# Reading an Interface: A Four-Helix Minibinder on Acetate Kinase

## The target and the docking site

The target was a bacterial acetate kinase, an enzyme that moves phosphate between ATP and acetate. The binder was a 69-residue minibinder. Both chains are numbered from their first residue.

Target sequence: MKILVLNAGSSSLKYSLFSGADSHLIIHGLIDHIILPSSKAYTEALGNVEKTLQKKGLITHLGDCDAIGHRVVHGGELFHQAVTINDKTLADIKSVSQLAPLHNPFNLVPIEMIHSHYPDLKQVAVFDTAFHQSMPEKAYRYALPNALYEEHQIRRYGFHGSSHQYIAKRMATRLEKPLSQLNIISMHLGNGASVCAIQNGQSIDTSMGFTPLEGLIMGTRSGDIDPAIPVYLMEKLGYSTQEVDDLLNHQSGLMGLTEHSDMQAVLSLAQQGNSHAQLAVEMFIYRLIKTVGGYLSMMPTVDALVFTGGIGEHSAEIRQKTIHGFSPLFGLALDSSANRAPTLEQDISASDSAIACWVIPTDEEWEIAQQTLQRLT

Starting binder sequence: SDAELNEEISKALAKDTISKEEFLNYAASKYKNGNVTYTFLKILGDYLIKLSPKESTKFLDKLYDEVKQ

Every structure here was modelled, and every verdict on binding came from computed scores, not from experiment.

The site combined greasy and charged patches. Target residues Ile35 and Leu36 lay near binder residues Tyr31, Leu63 and Tyr64. Target residues Pro101, Leu102, Pro105 and Phe106 faced the binder's helix 3. Around them sat charged target residues: Lys40, Glu44, Lys94, Glu112, Asp245 and Asp246. In the starting model, binder Asp61 and Asp65 reached Ser39 and Lys40, while binder Lys42 formed a salt bridge with Asp245.

Each variant below was built on the parent, meaning the best design so far. Its swaps were carried forward only if it was predicted to bind better than that parent.

## Helices 3 and 2: Tyr38, Tyr31 and Ile49

The first variant carried two helix 3 swaps, Y38K and L41Y. Its affinity was predicted to sink below the parent's, so neither was kept. Tyr38 had packed against the target's Leu102, Asp245, Asp246 and His250, with a hydrogen bond to Asp245. Lys38 touched only His250. Tyr41 kept Leu41's contact with Ser10 and added Phe106, but binder Lys42 lost its salt bridge with Asp245. The loss of aromatic surface at position 38 may have mattered, though the pair cannot be separated.

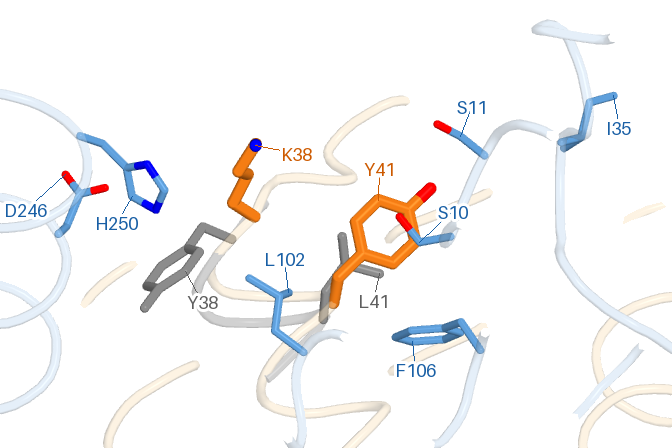
Close-up of Y38K and L41Y near target residues Leu102, Phe106, Asp246 and His250, with the old side chains gray, the new ones orange and the target's residues blue. Dashes in these pictures mark polar contacts in a single prediction; the text follows the consensus of the predictions, so the two can differ.

Next came Y31L, on helix 2. The binder carrying it was predicted to underperform the parent by a wide margin, and the swap was dropped. Tyr31 had rested against Ile35 and Leu36 of the target. The model could not place Leu31 reliably, so its new contacts cannot be read. Leucine is also hydrophobic, so greasiness alone was apparently not enough; the larger aromatic ring probably suited this patch better.

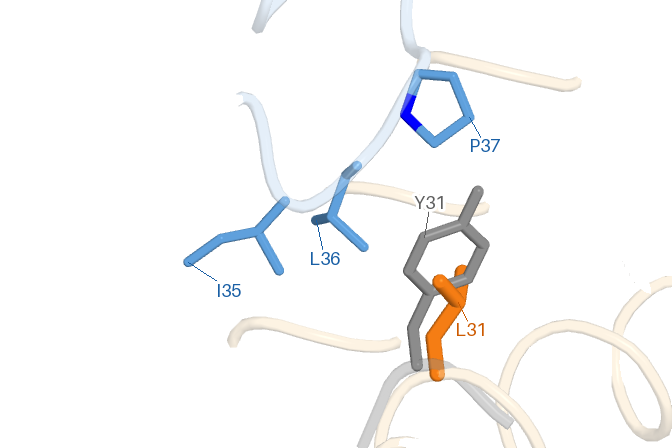
Close-up of Y31L beside target residues Ile35, Leu36 and Pro37.

The I49Q variant changed the middle of helix 3 and was predicted to bind the target worse, leaving the parent unchanged. Ile49 had packed on Ser97, Gln98 and Pro105, while its backbone hydrogen-bonded to Lys94. Gln49 used its side chain instead, bonding to the backbone of Lys94 and to Gln98, and binder Ser56 gained a hydrogen bond to Lys94. The contact with Pro105 was gone. A likely reading is that the extra polar bonds did not repay the lost hydrophobic packing.

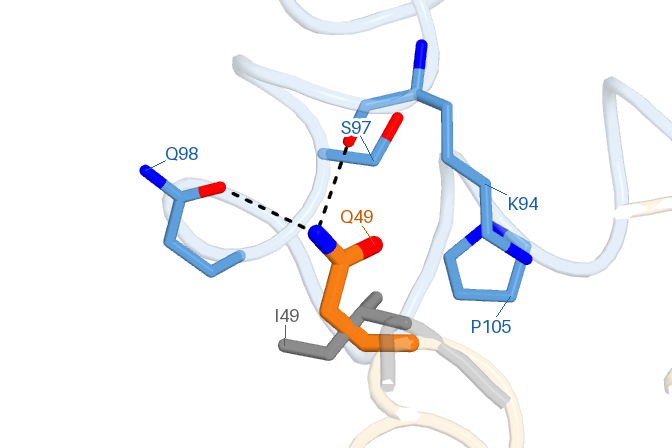
Close-up of I49Q near target residues Lys94, Ser97, Gln98 and Pro105.

## Helices 1 and 3: beside Gln242 and Pro101

Two swaps were then examined together: S10A on helix 1 and D46L on helix 3. Binding was predicted to be enhanced by the pair, and both were carried forward. Residue 10 grazed the target's Gln242 before and after. The clearer change was at position 46, where Asp46 had made only slight contact with Pro101 and Leu46 packed against it. An uncharged, greasy side chain plausibly suits a proline better than an acid does, but S10A was never tried alone, so the credit stays shared. Tyr38 also lost its contacts with Asp245, including the hydrogen bond, so those were evidently not essential to a good prediction.

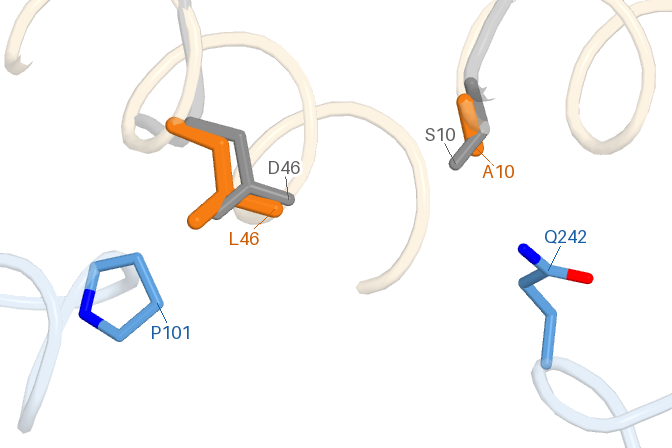
Close-up of S10A and D46L, with target residues Pro101 and Gln242.

## Helix 4: near Lys94 and Glu112

On the new parent, P53L altered the beginning of helix 4. The model judged the binder better at binding the target with this swap, which became part of the parent. Pro53 had packed on Glu112. Leu53 turned to Leu90 and Lys94, and binder Tyr64 gained a hydrogen bond to Glu44. The gain may reflect leucine's longer hydrophobic side chain meeting Leu90 and the carbon-rich part of Lys94.

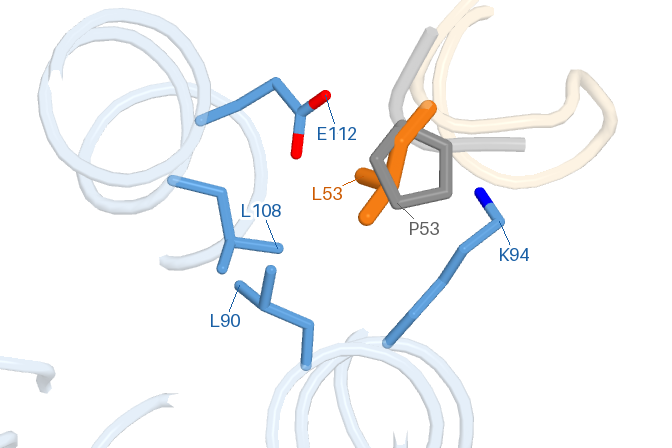
Close-up of P53L near target residues Leu90, Lys94, Leu108 and Glu112.

One turn further along helix 4 was T57V. This variant's affinity was predicted to stay level with the parent's, and the swap was not kept. Thr57 had lightly touched Ser39 and Glu112; Val57 packed on Glu112. Elsewhere, binder Lys54 gained a salt bridge with Glu112, while Tyr64 lost its hydrogen bond to Glu44 and its contact with Ala41. These gains and losses may have roughly cancelled.

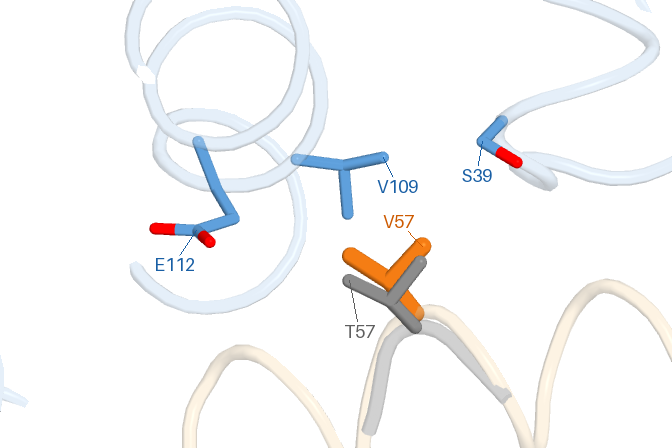
Close-up of T57V near target residues Ser39, Val109 and Glu112.

T57V was then paired with K62E, also on helix 4. The binder carrying both was predicted to match the parent, which stayed as it was. Val57 again packed on Glu112, Lys54 again gained its salt bridge, and Tyr64 again lost the bond to Glu44. Residue 62 had no steady contact with the target as either lysine or glutamate, which fits the lack of any added effect from reversing its charge.

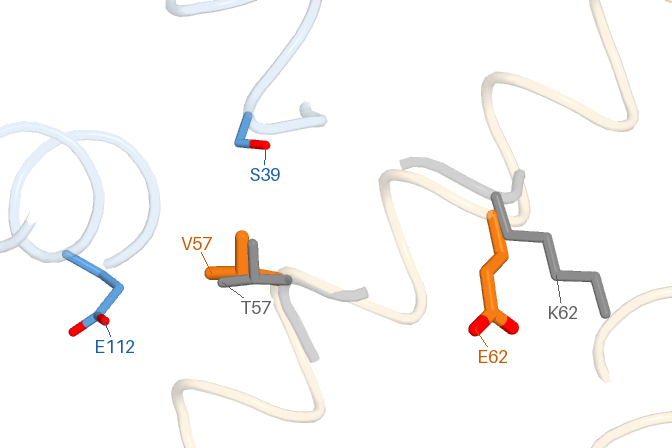
Close-up of T57V and K62E, with target residues Ser39 and Glu112.

## Helix 2 and the loop before it

The K30M variant replaced a charged side chain on helix 2 with a greasy one. It was predicted to bind about as well as the parent, and was set aside. Neither Lys30 nor Met30 held a steady contact with the target, so little direct effect would be expected.

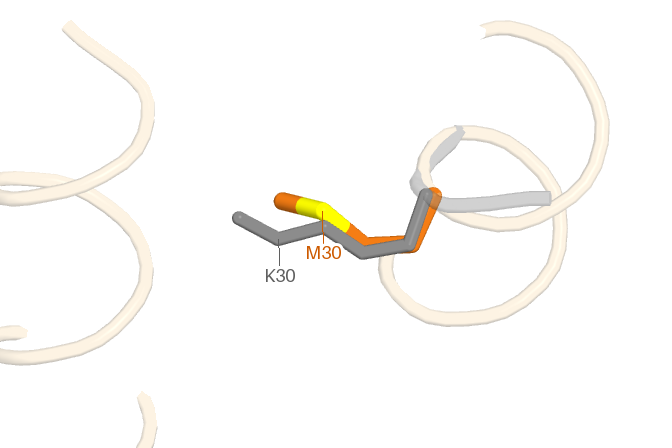
Close-up of K30M, with no target residue close enough to be drawn.

In the loop before helix 2, S19T was examined. Predicted binding was unaffected, and Ser19 remained in the parent. The swap added one methyl group at a position without steady target contact in either form.

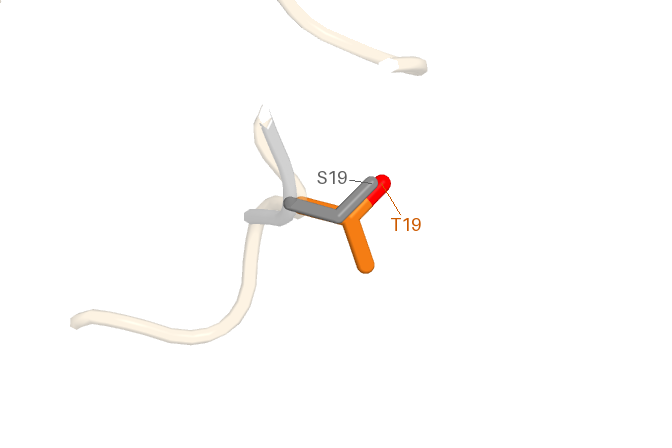
Close-up of S19T, with no target residue close enough to be drawn.

Back on helix 2, A28L enlarged a small hydrophobic residue. In the model it appeared to leave the binder better at binding the target, and it was carried forward. Yet neither Ala28 nor Leu28 had a steady target contact. The contacts therefore do not explain the improvement.

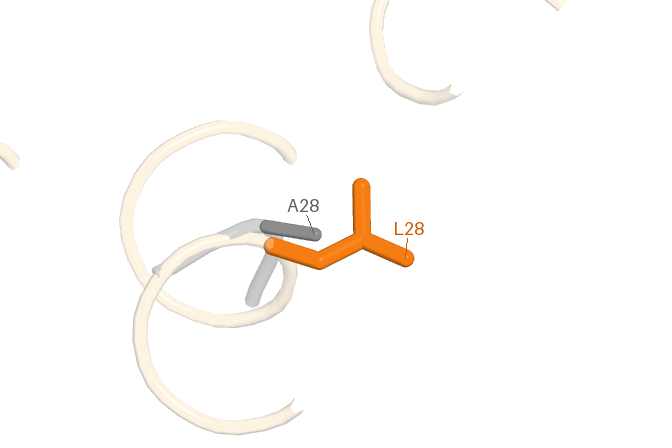
Close-up of A28L, with no target residue close enough to be drawn.

## Helices 3 and 1: around Ser240 and Gln242

T39K placed a long, charged side chain on helix 3. The variant's affinity was predicted to remain level with the parent's, and Thr39 stayed. Both Thr39 and Lys39 packed on the target's Gln242, a polar neighbor that could plausibly accommodate either.

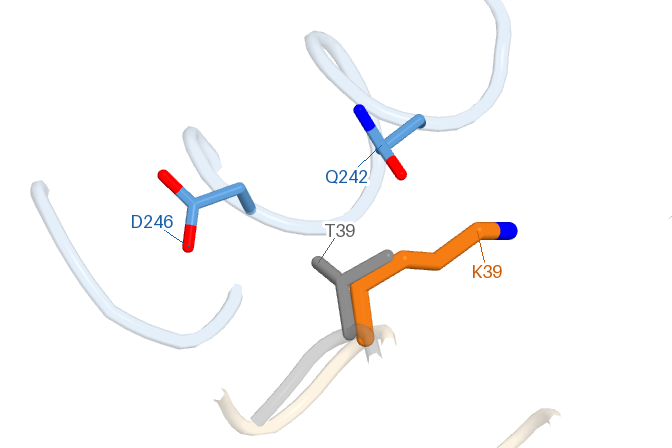
Close-up of T39K near target residues Gln242 and Asp246.

The E7N swap shortened a side chain on helix 1 and removed its charge. With it, the binder was predicted to perform on a par with the parent, so Glu7 was retained. Glu7 had packed on Ser240; Asn7 only brushed Ser240 and Gln242. Meanwhile Tyr38 regained its hydrogen bond to Asp245 and packed on Asp245 and Asp246. The weaker contact at one position may have been offset by the gains at the other.

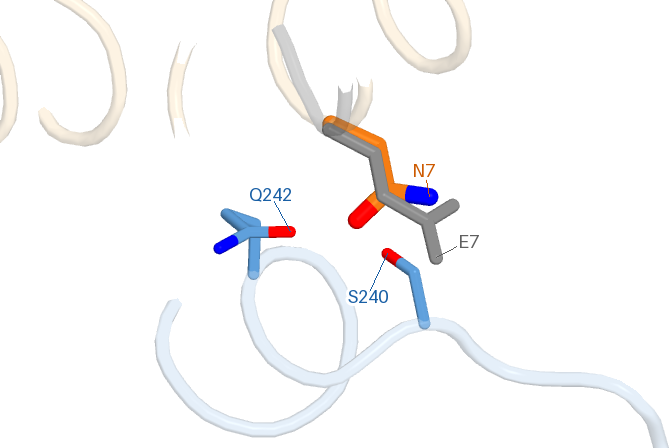
Close-up of E7N near target residues Ser240 and Gln242.

## Across helices 1, 3 and 4: Pro105, Lys94 and Glu44

L48I on helix 3 was combined with Y64M on helix 4. This variant was predicted to bind the target worse, and neither swap was kept. Ile48 held Leu48's contact with Pro105 and added Phe106. Met64 kept Leu36 and Ser38 but lost Tyr64's contacts with Lys40 and Ala41 and its hydrogen bond to Glu44. Asp65 also stopped packing on Lys40. The lost tyrosine contacts are a reasonable suspect, but the two swaps were not tested apart. Nor can the Glu44 bond be the whole story, since both T57V variants lost it without a predicted penalty.

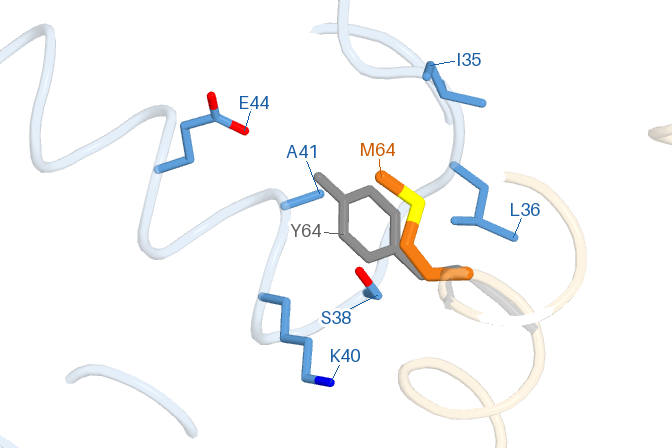
Close-up of Y64M near target residues Leu36, Ser38, Lys40, Ala41 and Glu44.

A10V on helix 1 and I49L on helix 3 were examined together. Binding was predicted to be unaffected, so the parent stood. Val10 packed on Gln242, which Ala10 had merely grazed. Leu49 kept the backbone hydrogen bond to Lys94 and the packing on Ser97, Gln98 and Pro105, though it lost Pro101. Unlike glutamine, leucine preserved the hydrophobic character of position 49, which may be why this pair held level.

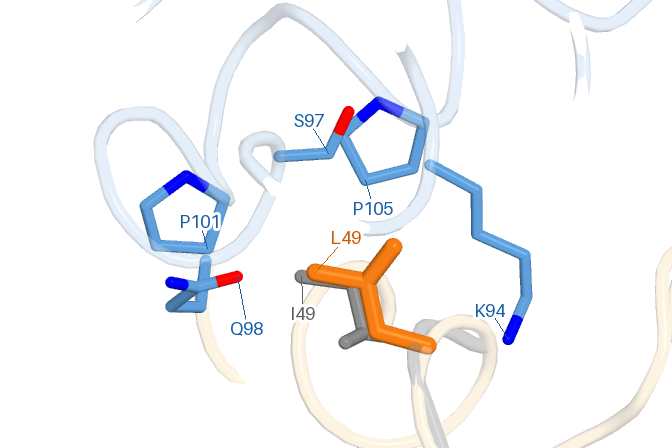
Close-up of I49L near target residues Lys94, Ser97, Gln98, Pro101 and Pro105.

## Helices 3 and 4: Gly45 and Leu53

G45A on helix 3 came with L53A on helix 4. The model left this binder far worse at binding the target, and both swaps were rejected. Gly45 had lightly touched Pro101, Pro105 and Phe106; Ala45 packed on all three. Ala53 exchanged Leu53's contact with Lys94 for one with Glu112. Leu48 lost its contact with Pro105, and Ile49 lost its backbone bond to Lys94. Added bulk at 45 and lost bulk at 53 could each have contributed.

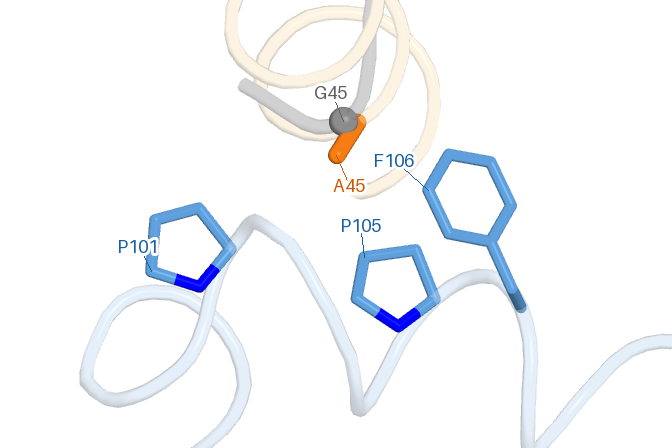
Close-up of G45A near target residues Pro101, Pro105 and Phe106.

G45I then tested position 45 alone, with a much larger side chain. Its affinity was predicted to fall far below the parent's, and Gly45 stayed. The model gave no reliable placement for Ile45. The likeliest inference is that there was too little room for a bulky residue here.

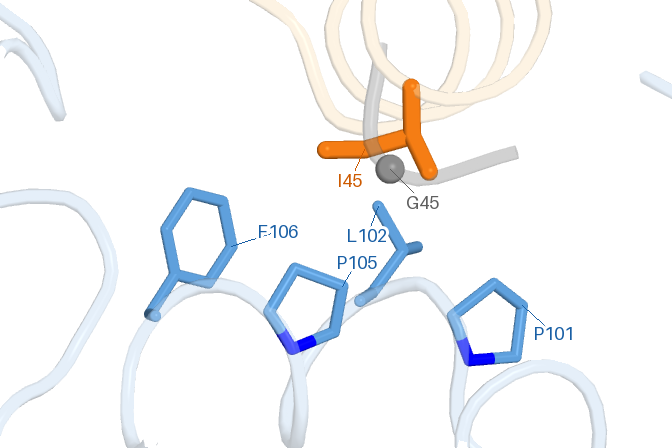
Close-up of G45I near target residues Pro101, Leu102, Pro105 and Phe106.

## The final design

The best design carried S10A, A28L, D46L and P53L, and was predicted to bind far better than the starting binder.

Final binder sequence: SDAELNEEIAKALAKDTISKEEFLNYALSKYKNGNVTYTFLKILGLYLIKLSLKESTKFLDKLYDEVKQ

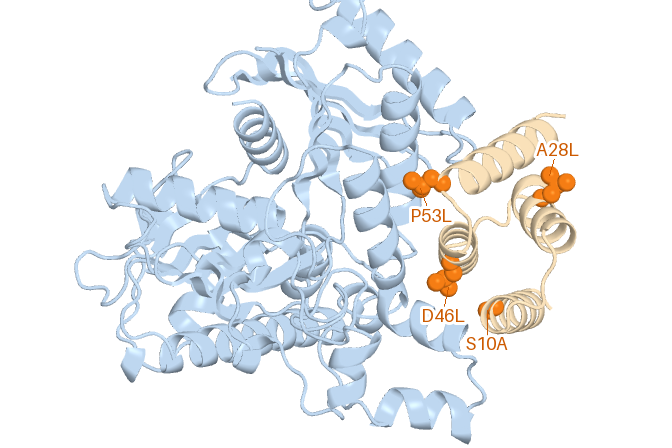
The whole final complex, with the target pale blue, the binder pale orange and the side chains that differ from the start as orange spheres.

## What this target wants from a binder

The predictions favor an aromatic residue at binder position 31, against Ile35 and Leu36: even leucine was costly there. Position 49 favors a hydrophobic side chain beside Pro105, with its backbone bonded to Lys94; glutamine fared worse, while leucine, tested alongside A10V, held level. Leucine at 53 improved on proline near Lys94. Leucine at 46 looks suited to Pro101, although it arrived with S10A.

Position 45 favors glycine. Isoleucine was strongly disfavored, and alanine remains in doubt because it was tried only with L53A. Tyrosines at 38 and 64 look worth keeping, but their replacements were also tested only in pairs. Asp61 and Asp65 complement the Ser39 and Lys40 region, and Lys42 complements Asp245, though none of these three was itself varied.

Positions 7, 19, 30, 39 and 57 tolerated the swaps tried, making them freer choices. Position 28 is a reminder of the limits of reading contacts: leucine was favored there for reasons the interface does not show. Above all, the predictions advise against putting bulk beside Gly45, polarity at 49, or a smaller nonaromatic residue at 31.